# Reshaping a minibinder for a Methanocella DUF447 family protein

The target is a DUF447 family protein from Methanocella: MVSVDDIIKEGITEAIVTTVSKDGVPNAAPMGIIRQGKKYFIRMYADTKTFKNVSDTGYLVANFTDDSRVYAKSAFRDLEPAYFQFDDGMVPPRLKDAAGWAYFRCRVEDAVILEAVSAKIARCCVPTYSRGFGAVIEAAIVGTRLRFYRGDEGIKKIREYEAVVKKCGSPADIEAMRMLKEILGLI

The starting minibinder is: GFKEKLDKIYEELKKQYKKMKKEGPKKDFTVIVEARNSEEARNAIYLIYKAKKKFPGSVDIRYVPIFLGDKIIRTWIIKLDAKKLKEYLKEEN

The predicted pose of the binder on its target:
Amino acid sequence: MVSVDDIIKEGITEAIVTTVSKDGVPNAAPMGIIRQGKKYFIRMYADTKTFKNVSDTGYLVANFTDDSRVYAKSAFRDLEPAYFQFDDGMVPPRLKDAAGWAYFRCRVEDAVILEAVSAKIARCCVPTYSRGFGAVIEAAIVGTRLRFYRGDEGIKKIREYEAVVKKCGSPADIEAMRMLKEILGLI
Amino acid sequence: GFKEKLDKIYEELKKQYKKMKKEGPKKDFTVIVEARNSEEARNAIYLIYKAKKKFPGSVDIRYVPIFLGDKIIRTWIIKLDAKKLKEYLKEEN
Repeated sequence: MVSVDDIIKEGITEAIVTTVSKDGVPNAAPMGIIRQGKKYFIRMYADTKTFKNVSDTGYLVANFTDDSRVYAKSAFRDLEPAYFQFDDGMVPPRLKDAAGWAYFRCRVEDAVILEAVSAKIARCCVPTYSRGFGAVIEAAIVGTRLRFYRGDEGIKKIREYEAVVKKCGSPADIEAMRMLKEILGLI
Repeated sequence: GFKEKLDKIYEELKKQYKKMKKEGPKKDFTVIVEARNSEEARNAIYLIYKAKKKFPGSVDIRYVPIFLGDKIIRTWIIKLDAKKLKEYLKEEN
């Protein structure tokens, strides 16, 4: 049996959070999961589909993917149903191809408090650091916040991350960066 | 199979939507989709997305998950809402 403590370490872990609406419609969005000791929570904006779904249903799944294209797309676009797996025993779906996932019961307070129900590792990985994968994630974060940057500062940051992806990225990371640029109107 | 069943449901929704627009929306039309596994759930969701796109101003969804021990049977009630469509058509003019 896998403990969430073995997957999510102290600090903030980036995940793709999947939820289901009261209408049974799945949703996916990248979010940072905060761990402080034995406590897990997400600082979640109230005007998001994820927050509404959590408020309505009380559950979420944190998915840990090794595919940066899923991060790039889910930050801005709905994922097609083919991305989701609807397991018995879990209220929201998980991502079909995630390397691992953690199923949480939620309580909405100042933050969304997470209580671990179960977790699974589908693919065992040696922890490594990919600069290309990380650069896609950072570019996506800047992209979601472009309106808060002065002039073209946000676009300049994205181009710096693009350079890292070109140098260090896998083919999937290169495609993910292309997807981000298209979504953001930069190509 | 299940996909063929959903195709028939889609065509019936299409027929009823056209009828409601032509004759004036007076009565709701409702179908029920029951998904017993993940593949069926994904296909049902594709139908819902397609219906919302192709039949604007009318689609109302009610989701009724049925818990049987560890299993979940996911049921959708897809309605073409006559009152909602009537109001939608007024605002287009």

All structures here are computed, and every outcome comes from comparing predicted interfaces rather than from measurement.

## S38V+I45R+I61V

What does S38V+I45R+I61V do to the starting binder? Predicted affinity is far lower. In the binder's second helix, Ile45 originally rests against the target's Pro26, Pro81 and Phe86, while Ser38 hydrogen-bonds to the Phe86 backbone. Binder Ile61, in the second strand, only grazes target Asp23. The variant cannot be placed reliably, but a charge in that nonpolar patch is a plausible cause.

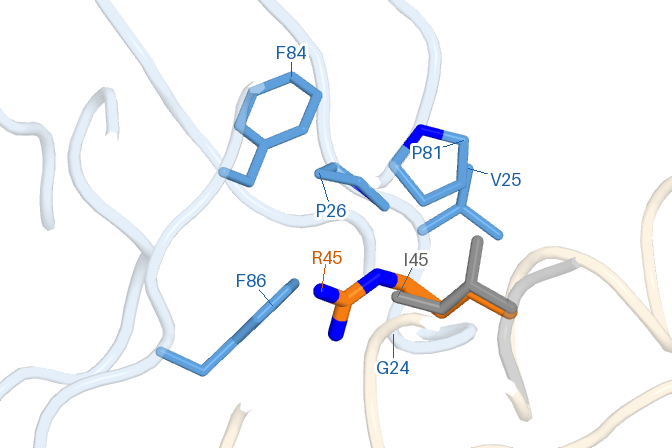
I45R laid onto the earlier pose near target Pro26, Pro81 and Phe86, with the old side chain gray, the new one orange and target residues blue. Only one of the repeated predictions is pictured each time, with dashes for its possible hydrogen bonds; the text follows the consensus of the predictions, so the two can differ.

## Y46V+Y63Q+W76L

How does Y46V+Y63Q+W76L fare? This design is predicted to bind much more weakly, and its position on the target is uncertain. Beforehand, binder Tyr46 meets target Pro81 and Ala82, binder Tyr63 lies along target Lys22 to Gly24, and binder Trp76 touches Gly24 and hydrogen-bonds to the Asp23 backbone. Smaller side chains probably cover these surfaces less well than aromatic rings.

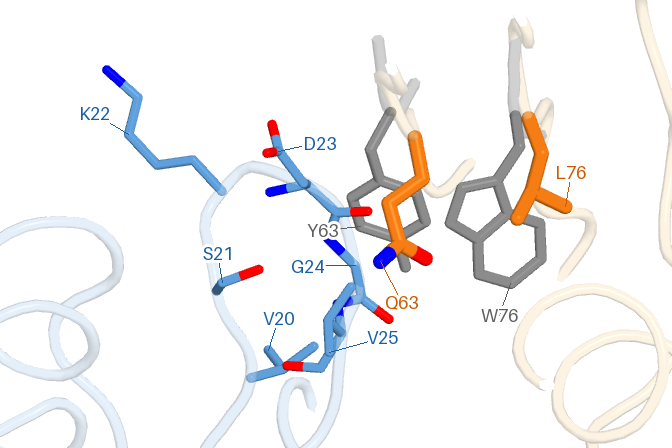
Y63Q+W76L laid onto the earlier pose beside target Val20 to Val25.

## I45E+Y63K

What happens when I45E+Y63K introduces charges? The pair is predicted to be very damaging, and no dependable complex emerges. Glutamate at binder position 45 would face the target's proline and phenylalanine rings, which offer little compensation for shedding water. Lysine at 63 would also give up a flat surface against the target's Gly24 turn.

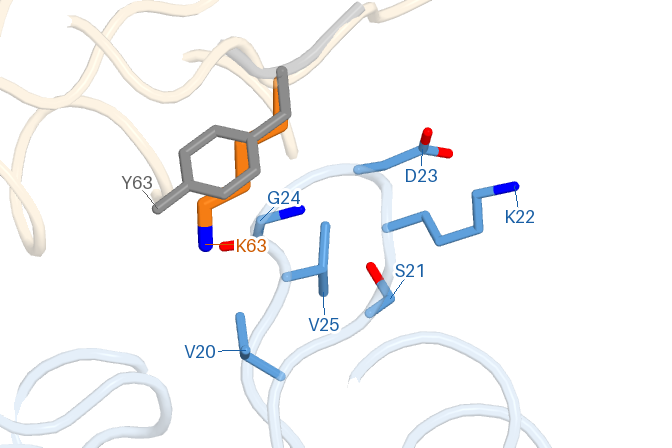
Y63K laid onto the earlier pose near target Lys22, Asp23 and Gly24.

## S38V+Y63H

And what of S38V+Y63H? It is a far poorer predicted binder, with no trustworthy placement. Valine at binder position 38 lacks the hydroxyl that serine offers the backbone of target Phe86, and histidine presents a smaller, polar ring to target Asp23 and Gly24. Either mutation could be responsible.

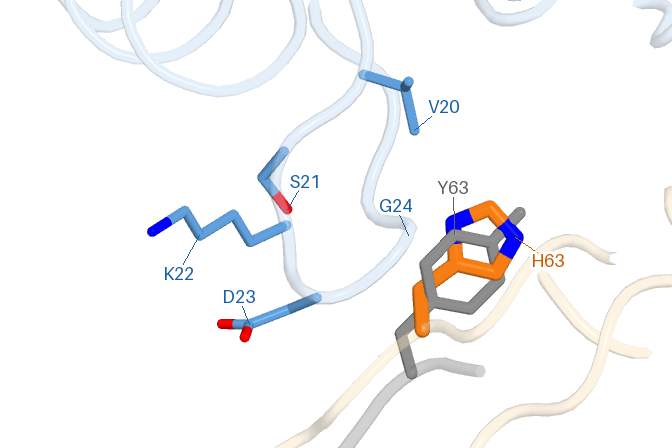
Y63H beside target Val20 to Gly24.

## Y63F+D70E

Where does Y63F+D70E take us? Predicted affinity is much higher, and this becomes the best design so far, with both mutations carried forward. Binder Phe63 keeps the contacts with target Asp23 and Gly24, though not Lys22. In a binder loop, Glu70 only brushes target Asp88 and Gly89, where Asp70 made a backbone hydrogen bond to Gly89.

Along the binder's third strand, Ile72 gains contact with target Gly89 and Met90, and Arg74 bonds to the backbone of target Val91, although Trp76 loses its packing against Gly24. Better seating of this strand may explain the gain, but neither mutation can be credited alone.

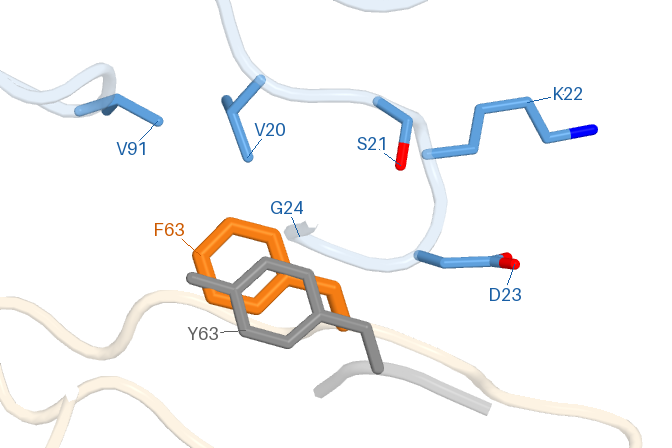
Y63F with target Val20 to Gly24 and Val91.

## K52R+I72Y

Does K52R+I72Y help or hurt? It is predicted to be harmful. Binder position 52, in the second helix, forms a salt bridge to target Asp23 with either side chain. Binder Tyr72 still reaches target Met90 and Val91, but lacks isoleucine's Gly89 contact and backbone hydrogen bond to Asp88. Binder Lys71 and Arg74 also lose their links to Asp88 and Val91, respectively, suggesting that the larger ring unsettles the strand.

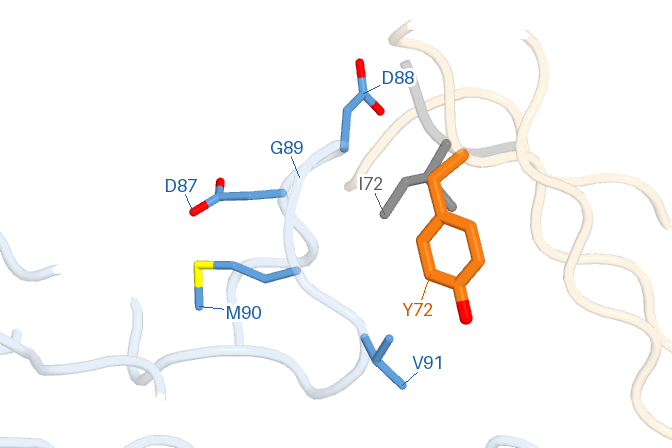
I72Y against target Asp87 to Val91.

## I61N+F63A

What should we expect from I61N+F63A in the second strand? The design is predicted to bind far more weakly. Binder Asn61 hydrogen-bonds to the backbone of target Asp23, and binder Ala63 pairs backbones with target Lys22. However, their predecessors' packing against Asp23 and Gly24 disappears, and binder Arg42 leaves target Phe86. The new hydrogen bonds apparently cannot repay the lost nonpolar contact.

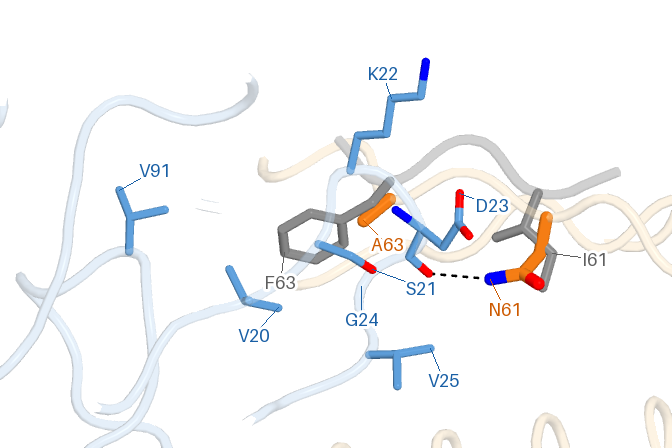
I61N+F63A with target Val20 to Val25 and Val91.

## I45V+I72A

What follows from shortening two isoleucines with I45V+I72A? Predicted affinity is lower. Binder Val45 reaches target Pro26 and Pro81 but falls short of Phe86. Binder Ala72 retains the backbone bond to target Asp88 while giving up Gly89, Met90 and Val91. New contacts from binder Phe63 and Phe67 seem insufficient to offset this thinner packing.

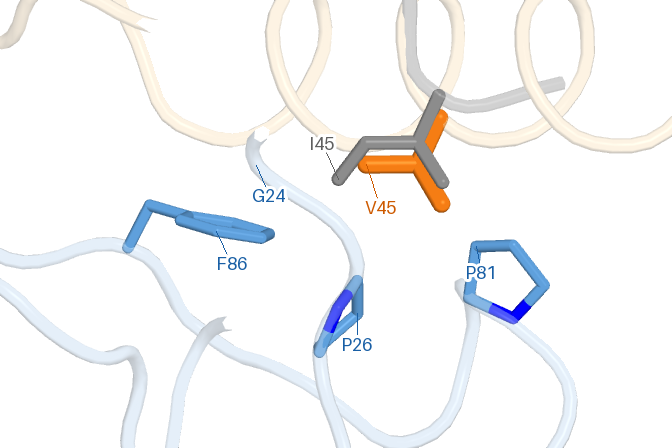
I45V near target Gly24, Pro26, Pro81 and Phe86.

## R42L+I45V+I48V

How does R42L+I45V+I48V, all in the second helix, compare? It is a better predicted binder, and all three mutations join the best design so far. Binder Arg42 sat close to the like charge of target Lys96. Leucine removes that pairing and nestles against target Pro81, Phe84 and Phe86, at the price of the Ala82 contact and a hydrogen bond to the Phe84 backbone.

This time binder Val45 does reach Phe86, while binder Val48 just skims target Asp23 and Val25. Binder Phe63 adds contact with target Val20 and a backbone bond to Lys22. Relief of charge repulsion is a reasonable explanation, though R42L is never tested alone.

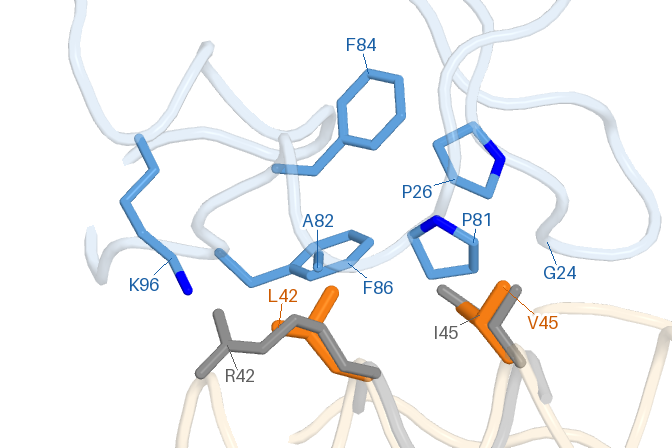
R42L+I45V with target Pro26, Pro81, Phe84, Phe86 and Lys96.

## V45F+K71N

What comes of V45F+K71N? These mutations are predicted to be severely damaging, leaving no credible bound arrangement. Binder Val45 fits among the target's Pro26, Pro81 and Phe86, where phenylalanine may be too bulky despite being nonpolar. Asparagine at binder position 71 also removes a long, positive side chain that lay against target Asp88.

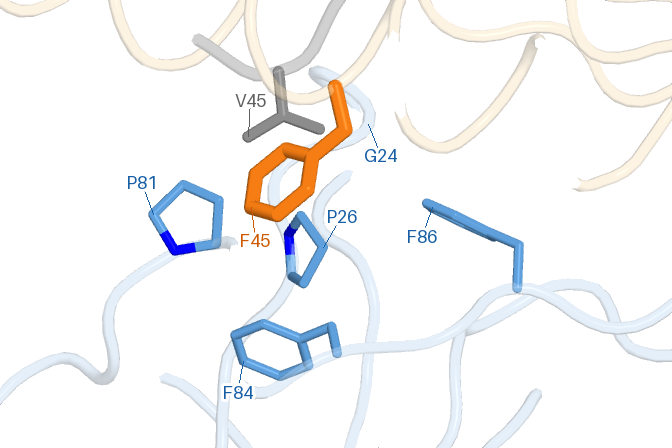
V45F near target Pro26, Pro81, Phe84 and Phe86.

## I61H+R62M+E70Y

Which way does I61H+R62M+E70Y go? Predicted affinity is far lower. In the best design so far, binder Ile61 leans on target Asp23, binder Arg62 hardly reaches target Lys22, and binder Glu70 now pairs backbones with target Gly89. The mutations could disturb either target loop, but the modelled complex is too uncertain to say which.

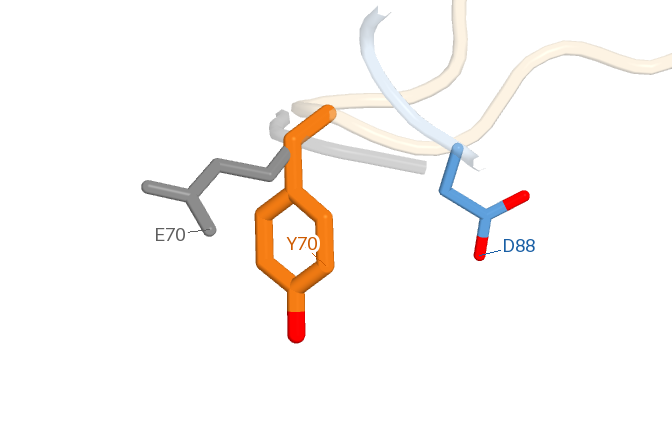
E70Y beside target Asp88.

## K71H+R74E

What is the effect of K71H+R74E in the third strand? This is a much poorer predicted binder, without a reliable position on the target. Binder Arg74 had lain against target Phe86 and hydrogen-bonded to the backbones of Asp87, Met90 and Val91. A glutamate side chain cannot donate those bonds. Together with the loss of binder Lys71, it also makes the strand more negative beside an acidic loop.

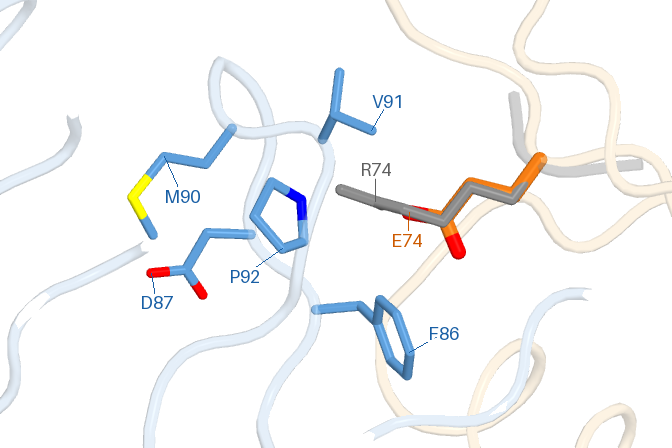
R74E laid onto the earlier pose near target Phe86, Asp87, Met90 and Val91.

## V48P+I61V

How does the binder respond to V48P+I61V? It is predicted to bind much more weakly, and no convincing complex forms. Binder Val48 scarcely meets the target, so its contacts explain little, but proline could distort the helix that carries Leu42 and Val45. Shortening binder Ile61 may also reduce contact with target Asp23.

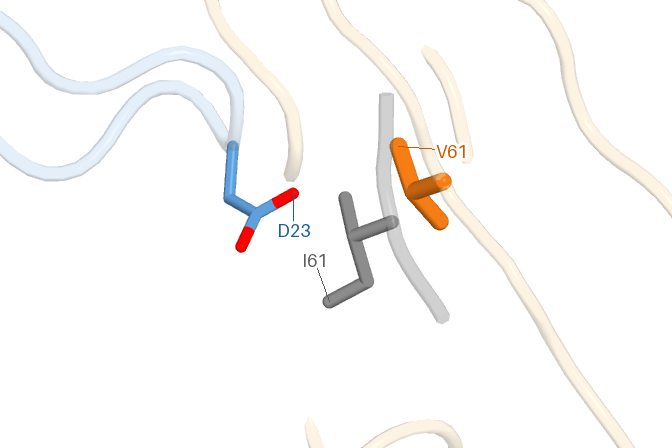
I61V beside target Asp23.

## V45M+K71R

What about V45M+K71R? The combination is predicted to be very harmful. Binder Met45 touches the same target residues as valine, yet binder Leu42 loses target Pro81 and Phe86. Binder Arg71 finds no lasting partner, and binder Glu70 loses its bond to target Gly89. Despite new hydrogen bonds from binder Ser38 to target Asp88, the larger side chains seem to shift the interface into a poorer fit.

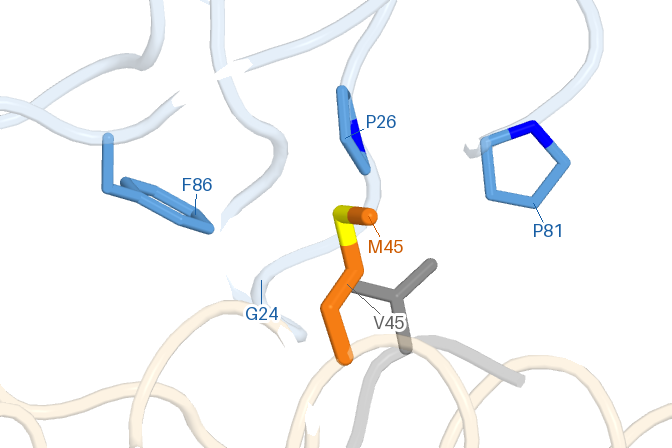
V45M among target Gly24, Pro26, Pro81 and Phe86.

## Y46V+K52I

How does Y46V+K52I turn out? Predicted affinity is lower than for the best design so far. Binder Val46 still touches target Pro81, but binder Ile52 exchanges the salt bridge with target Asp23 for a glancing contact with Val25. The lost charge pair is a likely cost, and the missing tyrosine ring may contribute.

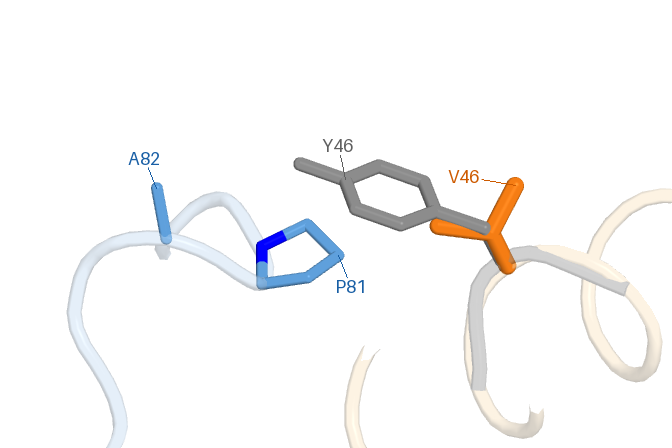
Y46V beside target Pro81 and Ala82.

## R42L+I45V+I48V+Y63F+D70E

The best design overall carries R42L+I45V+I48V+Y63F+D70E. Its interface is modelled with confidence, and it is predicted to bind far more tightly than the starting design.

Its sequence is: GFKEKLDKIYEELKKQYKKMKKEGPKKDFTVIVEARNSEEALNAVYLVYKAKKKFPGSVDIRFVPIFLGEKIIRTWIIKLDAKKLKEYLKEEN

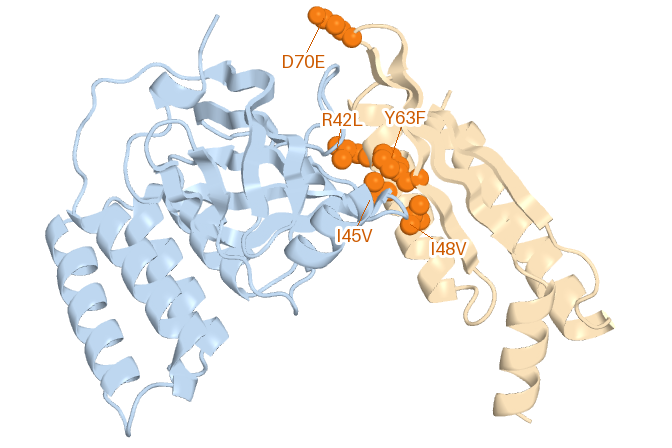
The final complex, with the target pale blue, the binder pale orange and side chains that differ from the start as orange spheres.

So what does this target want from a binder? Over the target's Pro26, Pro81, Phe84 and Phe86, the predictions favor a helix with moderately sized nonpolar side chains: leucine at 42 and valine or isoleucine at 45. Around these, binder Ser38 supplies hydrogen bonds, while Tyr46 and Tyr49 cover target Pro81.

At the target's Val20 to Gly24 turn, they favor binder Phe63, Ile61 and Trp76, with a positive charge at 52 facing target Asp23. Along the target's Asp87 to Val91 loop, they favor binder Lys71, Ile72 and Arg74, which combine close packing with hydrogen bonds, many involving backbone.

The predictions argue against charge or extra bulk at binder position 45, small or polar replacements at 63, alanine or tyrosine at 72, an acid at 74, and proline within the helix. Because every design changes several residues together, each of these preferences remains an inference.